Student: The target is the lactose phosphotransferase system repressor from Lactobacillus: MLKQERFSKIVNILSTEEIVQVSDLANMMNVSEMTIRRDLRELDRRGKVLRVHGGAQSVSSSLIIEKNFNEKREIHVPEKKEVAKKSC

The starting antibody Fv, with heavy (HC) and light (LC) chains each numbered sequentially, is: VH: EVQLVESGGGLVQPGGSLRLSCAASGFPFIYFNMHWVRQAPGKGLEWVAGIINLNGKTYYADSVKGRFTISADTSKNTAYLQMNSLRAEDTAVYYCARVNLSLYRAFDYWGQGTLVTVSS VL: DIQMTQSPSSLSASVGDRVTITCRASQFVNSNYLAWYQQKPGKAPKLLIYGASSLASGVPSRFSGSGSGTDFTLTISSLQPEDFATYYCQQQQSYPYTFGQGTKVEIK

Structure prediction before any mutation:
């Protein structure tokens, strides 16, 4: 499976299941957890997913939570960075 | 709404075969994992088999390995359980269930089950 | 394989009673991968608790789950008529995804 194909599938999974653990993504993609952690780091950097402890979260589900920022937050969400190449 | 509907159960002699179907609707089937769980009359739940729809990887309980084959047709949103070399102890209600990875792999939706009776 | 053992196998209780069901795993189970299900006669199981302690959607707050490691508990704080059912724990940490043998809760 090509890296770009794997990225697309990870984003699609998160658009439906919202939060998924690294171990489950690794099993679904048939790659190592280390590979998934690298993928999620890159996808997070591109603003396509949000990394959480042990997994990743959909960007769309997290946007509402992020807007409640600075006053009372249980979740730290990195700043979103737009990527020149988009798939949405 | 999420729906799972099992079919294909019936009466079969020992050594016979049956194919169960689990028709799914209301969710993007390919991105979910599907499992079969059975319950013998008056007994508890027993996990039977699971499939990762996205890559086709399958898992089986030792009691059914080599006799049962789980599969899925993602174009029809349907999972299957092919049961060969059936034995009396395979008599049970067979449920299909959806795994929810956001709920840490919990089985969040179940069909109503289909009865398989293996009797001579 | 991880064996799941429930205690008791059955119990009789009155409406309003506090009911406690235990589930013991033969080896360590991460609490995330411990679920509880309710099953009424002739019906499919229904998810009650996931992640050892989180209520599934639509489940009344009288249900609670706790525990970690090898020992897990389902509690019904005030038993209602609709709670007479059989309850199962399940681990989803590793294949095979095993269930406990069930605990039948009956009316006294």
């Amino acid at each position: 499976m090509l890296k770009q194909e794997r990225f697309s599938k990870i984003v699609n999974i998160l658009s439906t299941e919202e939060i998924v653990q690294v171990s489950d993504l690794a099993n679904m993609m048939n790659v190592s957890e280390m590979t998934i952690r690298r993928d999620l780091r890159e996808l997070d950097r591109r603003g396509k997913v949000l990394r959480v402890h042990g997994g990743a979260q959909s960007v769309s589900s997290s946007l509402i939570i992020e807007k409640n920022f600075n006053e009372k937050r249980e979740i730290h969400v990195p700043e979103k960075k737009e990527v020149a190449k988009k798939s949405c | 709404e999420v729906q799972l509907v099992e079919s294909g159960g019936g009466l079969v002699q020992p050594g016979g075969s049956l194919r169960l179907s689990c028709a799914a609707s209301g969710f993007p089937f390919i991105y979910f994992n599907m499992h079969w769980v059975r319950q013998a009359p008056g007994k508890g739940l027993e996990w039977v088999a699971g499939i990762i729809n996205l890559n086709g990887k399958t898992y089986y309980a030792d009691s059914v390995k080599g006799r049962f084959t789980i599969s899925a047709d993602t174009s029809k949103n349907t999972a299957y359980l092919q049961m060969n070399s059936l034995r009396a102890e395979d008599t049970a209600v067979y449920y299909c269930a959806r795994v929810n990875l956001s709920l840490y792999r919990a089985f969040d939706y179940w069909g109503q089950g289909t009865l398989v009776t293996v009797s001579s | 394989d991880i064996q799941m053992t429930q205690s008791p196998s059955s119990l009789s209780a009155s409406v309003g009673d506090r009911v406690t069901i235990t589930c013991r795993a033969s080896q360590f189970v991460n609490s995330n991968y411990l679920a509880w299900y309710q099953q009424k006669p002739g019906k499919a199981p229904k998810l009650l608790i996931y992640g050892a302690s989180s209520l599934a959607s639509g489940v009344p707050s009288r249900f609670s789950g706790s525990g970690s490691g090898t020992d897990f508990t389902l509690t019904i704080s005030s038993l209602q008529p609709e709670d007479f059912a059989t309850y199962y724990c399940q681990q989803q940490q590793s294949y095979p995804y095993t269930f406990g043998q069930g605990t039948k809760v009956e009316i006294k």

Tutor: All structures and binding effects here come from computer prediction, not laboratory measurement.

Student: In the first trial, what's the effect of HC V99T on binding?

Tutor: Positive, by prediction, so it enters the baseline. In CDR-H3, valine and the similarly sized but polar threonine both just graze target E17. The pose shifts, and HC I52 and Y59 lose touch with target N27. These contacts don't explain the gain.

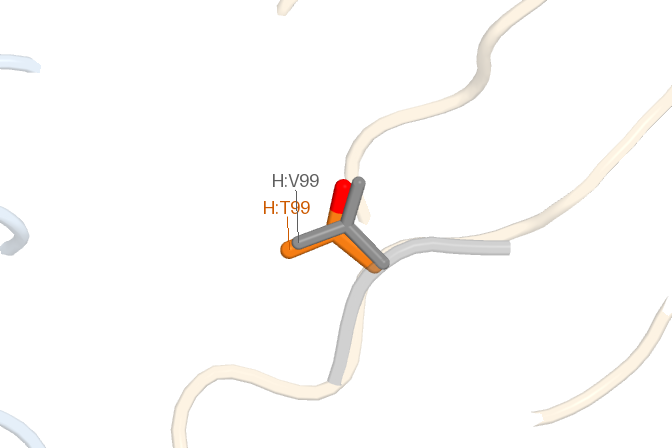
HC V99T, with no target residue close enough to draw; close-ups show old side chains in gray, new ones in orange and target residues in blue. Dashes in these pictures mark polar contacts in a single prediction; the text counts only contacts that most of the models share.

Student: What does HC N33F do to binding?

Tutor: It strengthens predicted binding and joins the baseline. In CDR-H1, asparagine has no stable contact, whereas phenylalanine rests against M28 on a target helix, plausibly a good hydrophobic match. As the pose adjusts, HC Y59 regains its hydrogen bond to target N27, and HC K57 bonds to that residue's backbone.

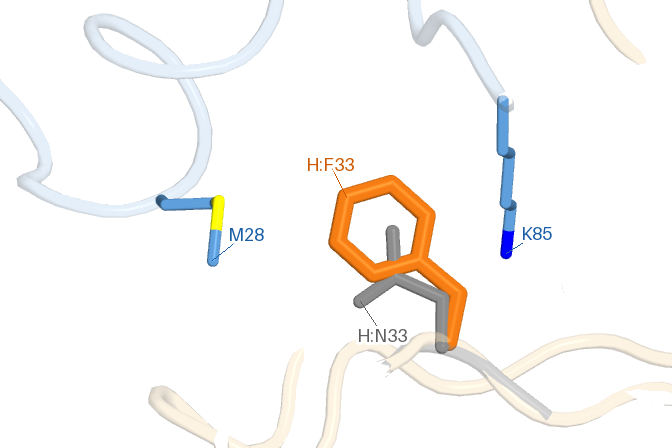
HC N33F with target M28 and K85, the old binder overlaid on the new pose.

Student: Which way does HC N100R shift affinity?

Tutor: Sharply downward, in the prediction. This CDR-H3 asparagine only brushes target E17. Arginine might seem a natural partner for that acid, but no reliable pose emerges; it may be too bulky.

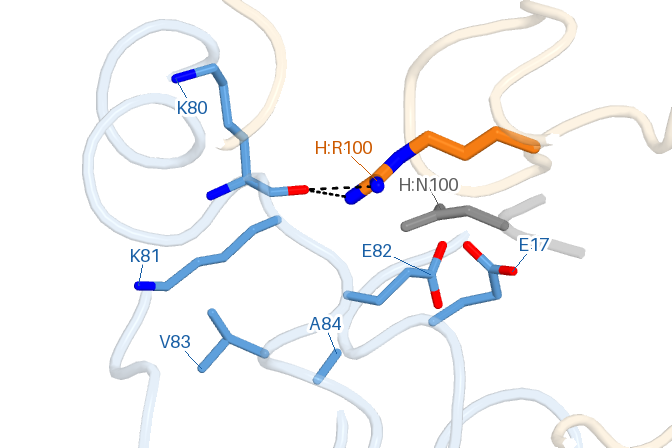
HC N100R with target E17 and K80 through A84.

Student: And the effect of HC N100F?

Tutor: Strongly negative, as modelled. The light touch on target E17 again gives way to an uncertain pose. Phenylalanine is uncharged, so size may be the shared problem.

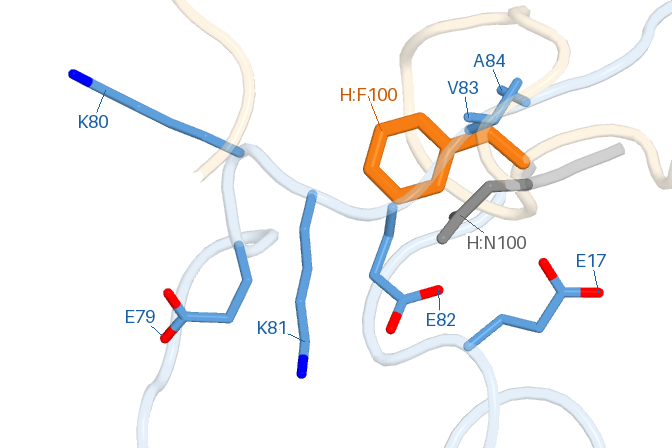
HC N100F overlaid on the earlier pose, with target E17 and E79 through A84.

Student: What does HC L101W do?

Tutor: It greatly weakens predicted binding. This CDR-H3 leucine nestles against target E17, V20, D24 and M28, and its backbone hydrogen-bonds to E17. Tryptophan keeps those neighbors but loses the bond. HC Y31 and I52 gain packing, while HC K57 and S102 lose bonds to the target backbone. The larger ring probably pushes the loop out of place.

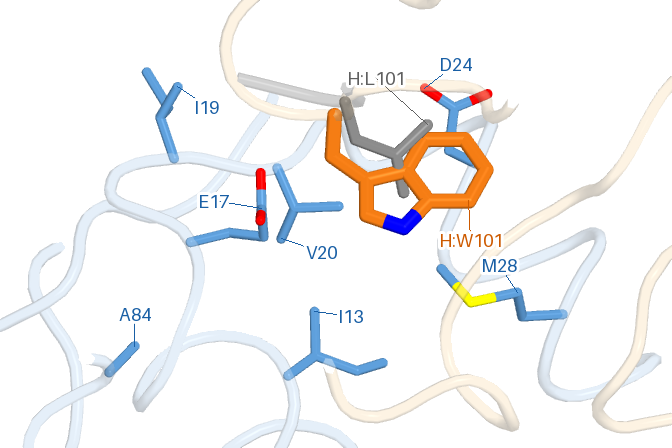
HC L101W with target I13, E17, I19, V20, D24, M28 and A84.

Student: Predict the direction of affinity with HC G50D.

Tutor: Downward; it likely drops steeply. Neither residue at this CDR-H2 position holds a target contact, yet the pose moves and HC Y59 loses its bond to target N27. Perhaps a charged side chain fits poorly where glycine needs no room.

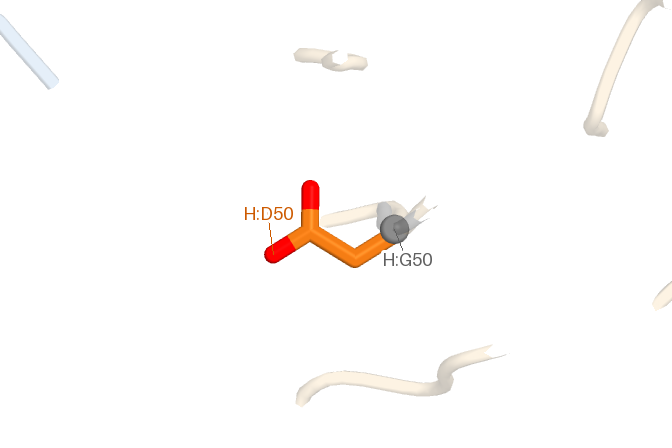
HC G50D, the old binder overlaid on the new pose, with no target residue within drawing range.

Student: What's the effect of HC Y104L?

Tutor: Negative, by prediction. The CDR-H3 tyrosine lies against Q21 on a target strand; in the shifted pose, leucine meets target F69 instead. LC Y33 takes over at Q21, with packing and a hydrogen bond, but HC K57 loses the target N27 backbone. Tyrosine's flat ring may suit the glutamine better.

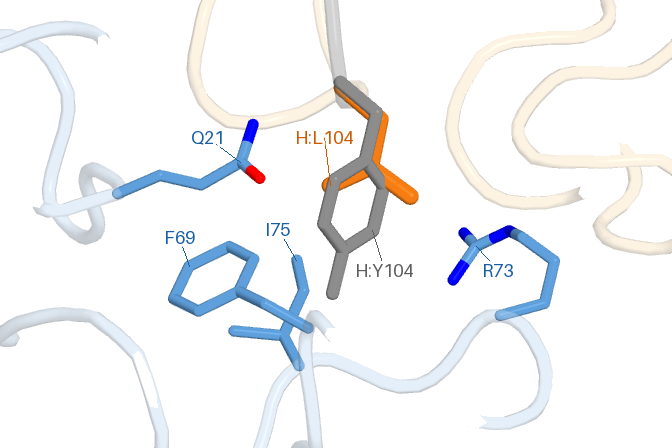
HC Y104L with target Q21, F69, R73 and I75, the old binder overlaid on the new pose.

Student: What does HC L103W do to binding?

Tutor: It is expected to weaken binding severely. This CDR-H3 leucine has no lasting target contact, yet tryptophan leaves the complex without a dependable pose. The contacts offer no explanation.

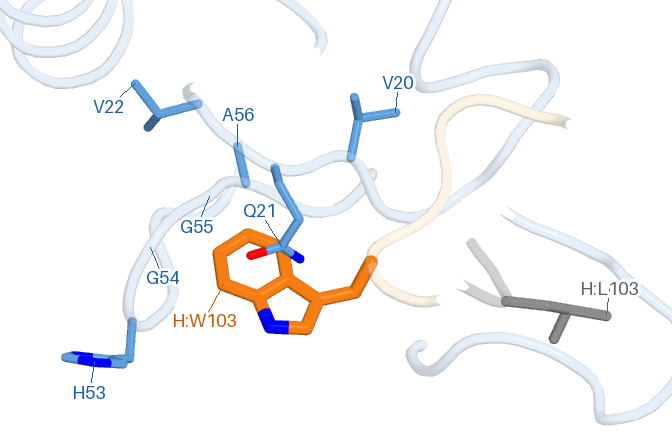
HC L103W overlaid on the earlier pose, with target V20 through V22 and H53 through A56.

Student: Which way does HC L101E move affinity?

Tutor: Far downward, in the prediction, with no trustworthy pose. Leucine's partners include the acidic target residues E17 and D24, which would probably repel glutamate, and the nonpolar V20 and M28, which offer a charge little.

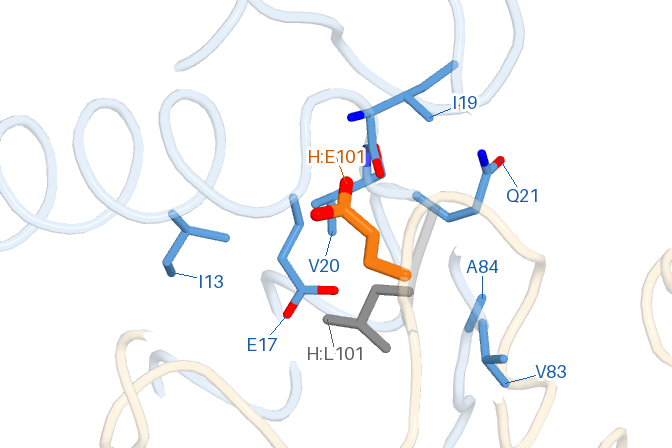
HC L101E overlaid on the earlier pose, with target I13, E17, I19, V20, Q21, V83 and A84.

Student: What's the effect of HC F33L?

Tutor: Negative, as computed. Leucine still touches target M28, and HC I52 joins it there, but the pose shifts and HC K57 loses its bond to the target N27 backbone. Hydrophobicity alone seems insufficient; an aromatic ring may fit the methionine better.

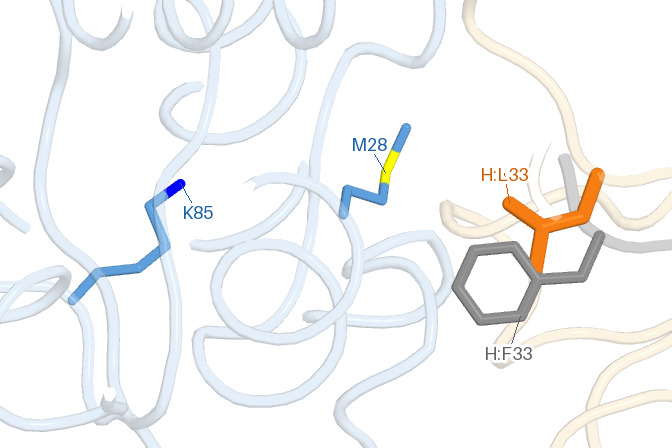
HC F33L with target M28 and K85.

Student: What does HC L101H do?

Tutor: It weakens predicted binding greatly, and no convincing pose replaces leucine's fit against target E17, V20, D24 and M28. Taken with tryptophan and glutamate, histidine suggests that this spot needs both leucine's shape and its nonpolar character.

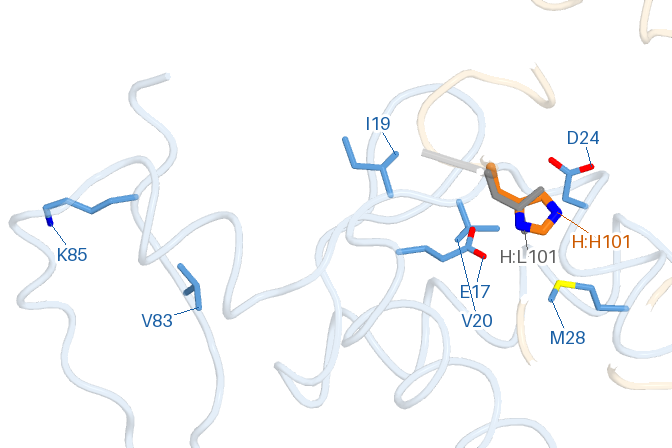
HC L101H with target E17, I19, V20, D24, M28, V83 and K85.

Student: Predict how HC L103S shifts affinity.

Tutor: Downward; it likely falls a long way. Serine, like leucine, makes no consistent target contact. But the pose moves, breaking hydrogen bonds from HC K57 and Y59 to target N27, and from the HC L101 backbone to target E17. Since larger and smaller replacements both fare badly, leucine may support the loop's shape.

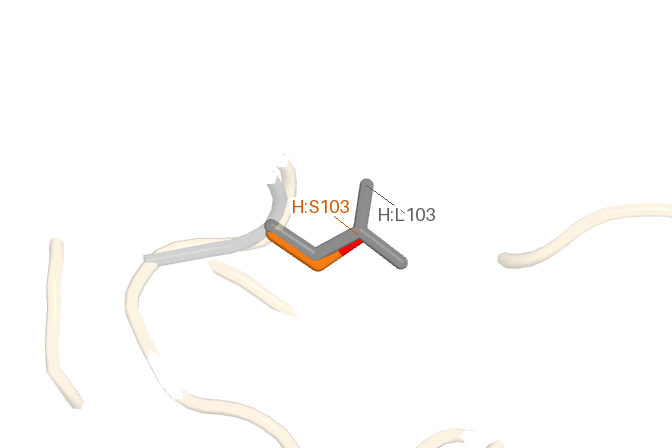
HC L103S, the old binder overlaid on the new pose, with no target residue near enough to show.

Student: What's the effect of HC R105D?

Tutor: Strongly negative, by prediction. This CDR-H3 arginine hydrogen-bonds to target S23 and forms a salt bridge with target D24. Aspartate pairs with target K48 instead, in a different pose. Reversing the charge probably makes the original position beside D24 unfavorable.

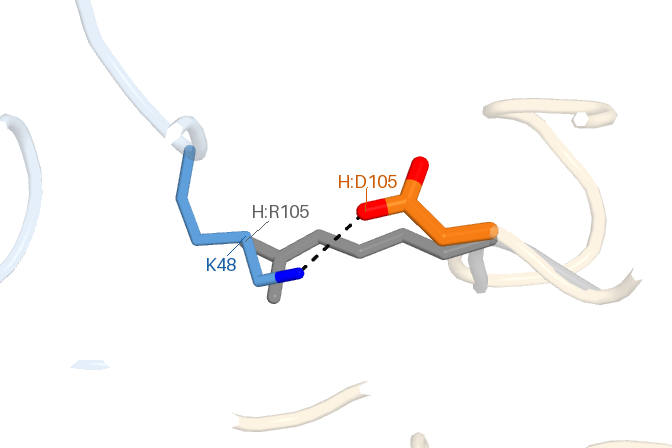
HC R105D with target K48, the old binder overlaid on the new pose.

Student: What does HC D108T do to binding?

Tutor: It strengthens predicted binding and is carried into the baseline. The mutation removes a negative charge from CDR-H3 and the pose shifts, but neither residue makes steady contact with the target, so the cause is unclear.

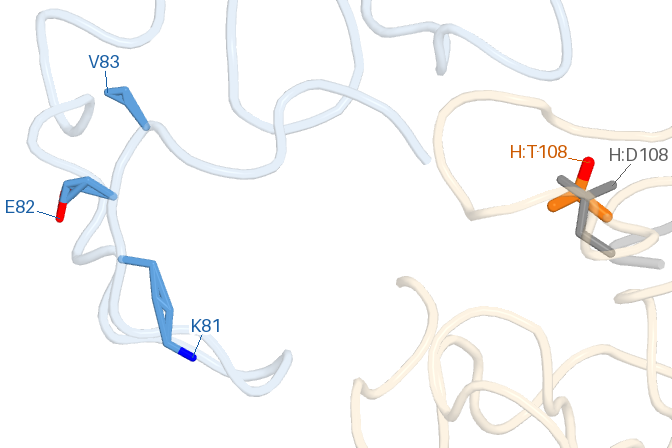
HC D108T with target K81, E82 and V83.

Student: On this baseline, which way does HC N100R shift affinity?

Tutor: Steeply downward again, as modelled. Where asparagine skims target E17, arginine now hydrogen-bonds to the target T16 backbone, and LC Y33 gains a bond to target Q21. However, HC S102 loses its backbone pairing with target I19, and HC R105 its bond to target S23. Accommodating a large residue seems to displace the loop.

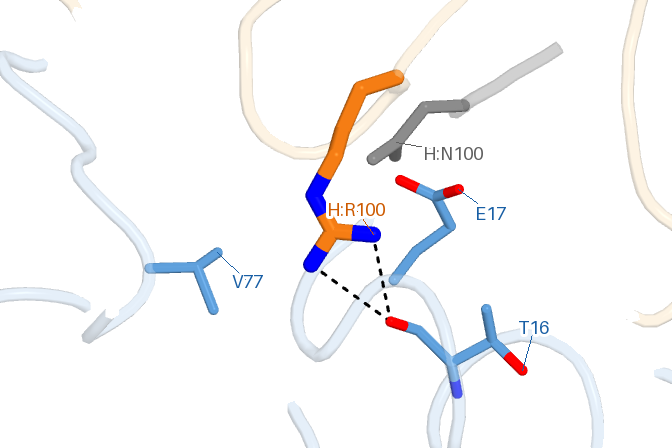
HC N100R with target T16, E17 and V77.

Student: What's the effect of LC P96R?

Tutor: Neutral, by prediction, so the baseline stays. Neither residue at this CDR-L3 position engages the target steadily. Neighboring LC Y95 gains hydrogen bonds to target D24 and N27 and leans against N27, without a clear net benefit.

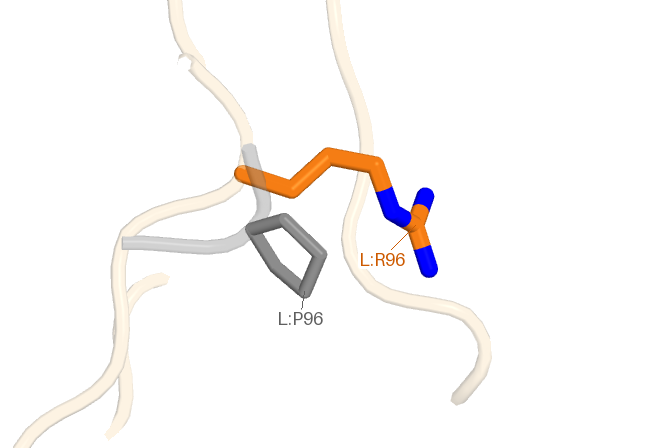
LC P96R, with no target residue close enough to draw.

Student: Which design is best overall?

Tutor: The one combining HC V99T, N33F and D108T. It is predicted to bind far better than the start, with a confidently modelled interface: VH: EVQLVESGGGLVQPGGSLRLSCAASGFPFIYFFMHWVRQAPGKGLEWVAGIINLNGKTYYADSVKGRFTISADTSKNTAYLQMNSLRAEDTAVYYCARTNLSLYRAFTYWGQGTLVTVSS VL: DIQMTQSPSSLSASVGDRVTITCRASQFVNSNYLAWYQQKPGKAPKLLIYGASSLASGVPSRFSGSGSGTDFTLTISSLQPEDFATYYCQQQQSYPYTFGQGTKVEIK

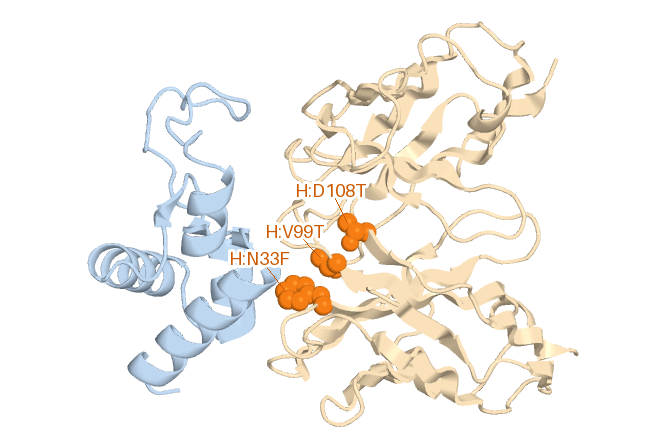
The whole final complex, with the target pale blue, the binder pale orange and side chains that differ from the start as orange spheres.

Student: What does this target want from a binder?

Tutor: The predictions favor an interface carried by the heavy chain. In CDR-H3, they favor leucine at HC 101 against target E17, V20 and D24, tyrosine at HC 104 against target Q21, and positively charged arginine at HC 105 for target S23 and D24. HC S102 pairs backbone to backbone with target I19.

Target M28 appears to want hydrophobic cover, with phenylalanine preferred at HC 33, alongside HC I52 and L54. HC N55, K57 and Y59 supply hydrogen bonds around target N27, while HC P28, Y31 and F32 cover target N12, I13, T16 and E17. Of these supporting positions, only HC 33 is varied, so the others' preferences remain untested.

Positions with little direct contact matter too: the predictions favor threonine at HC 99 and 108, asparagine at HC 100, leucine at HC 103 and glycine at HC 50. They argue against bulk at HC 100, aromatic rings at HC 101, acids at HC 50, 101 or 105, and mutations that gain new contacts at the cost of the hydrogen bonds to target E17, I19, S23 and N27.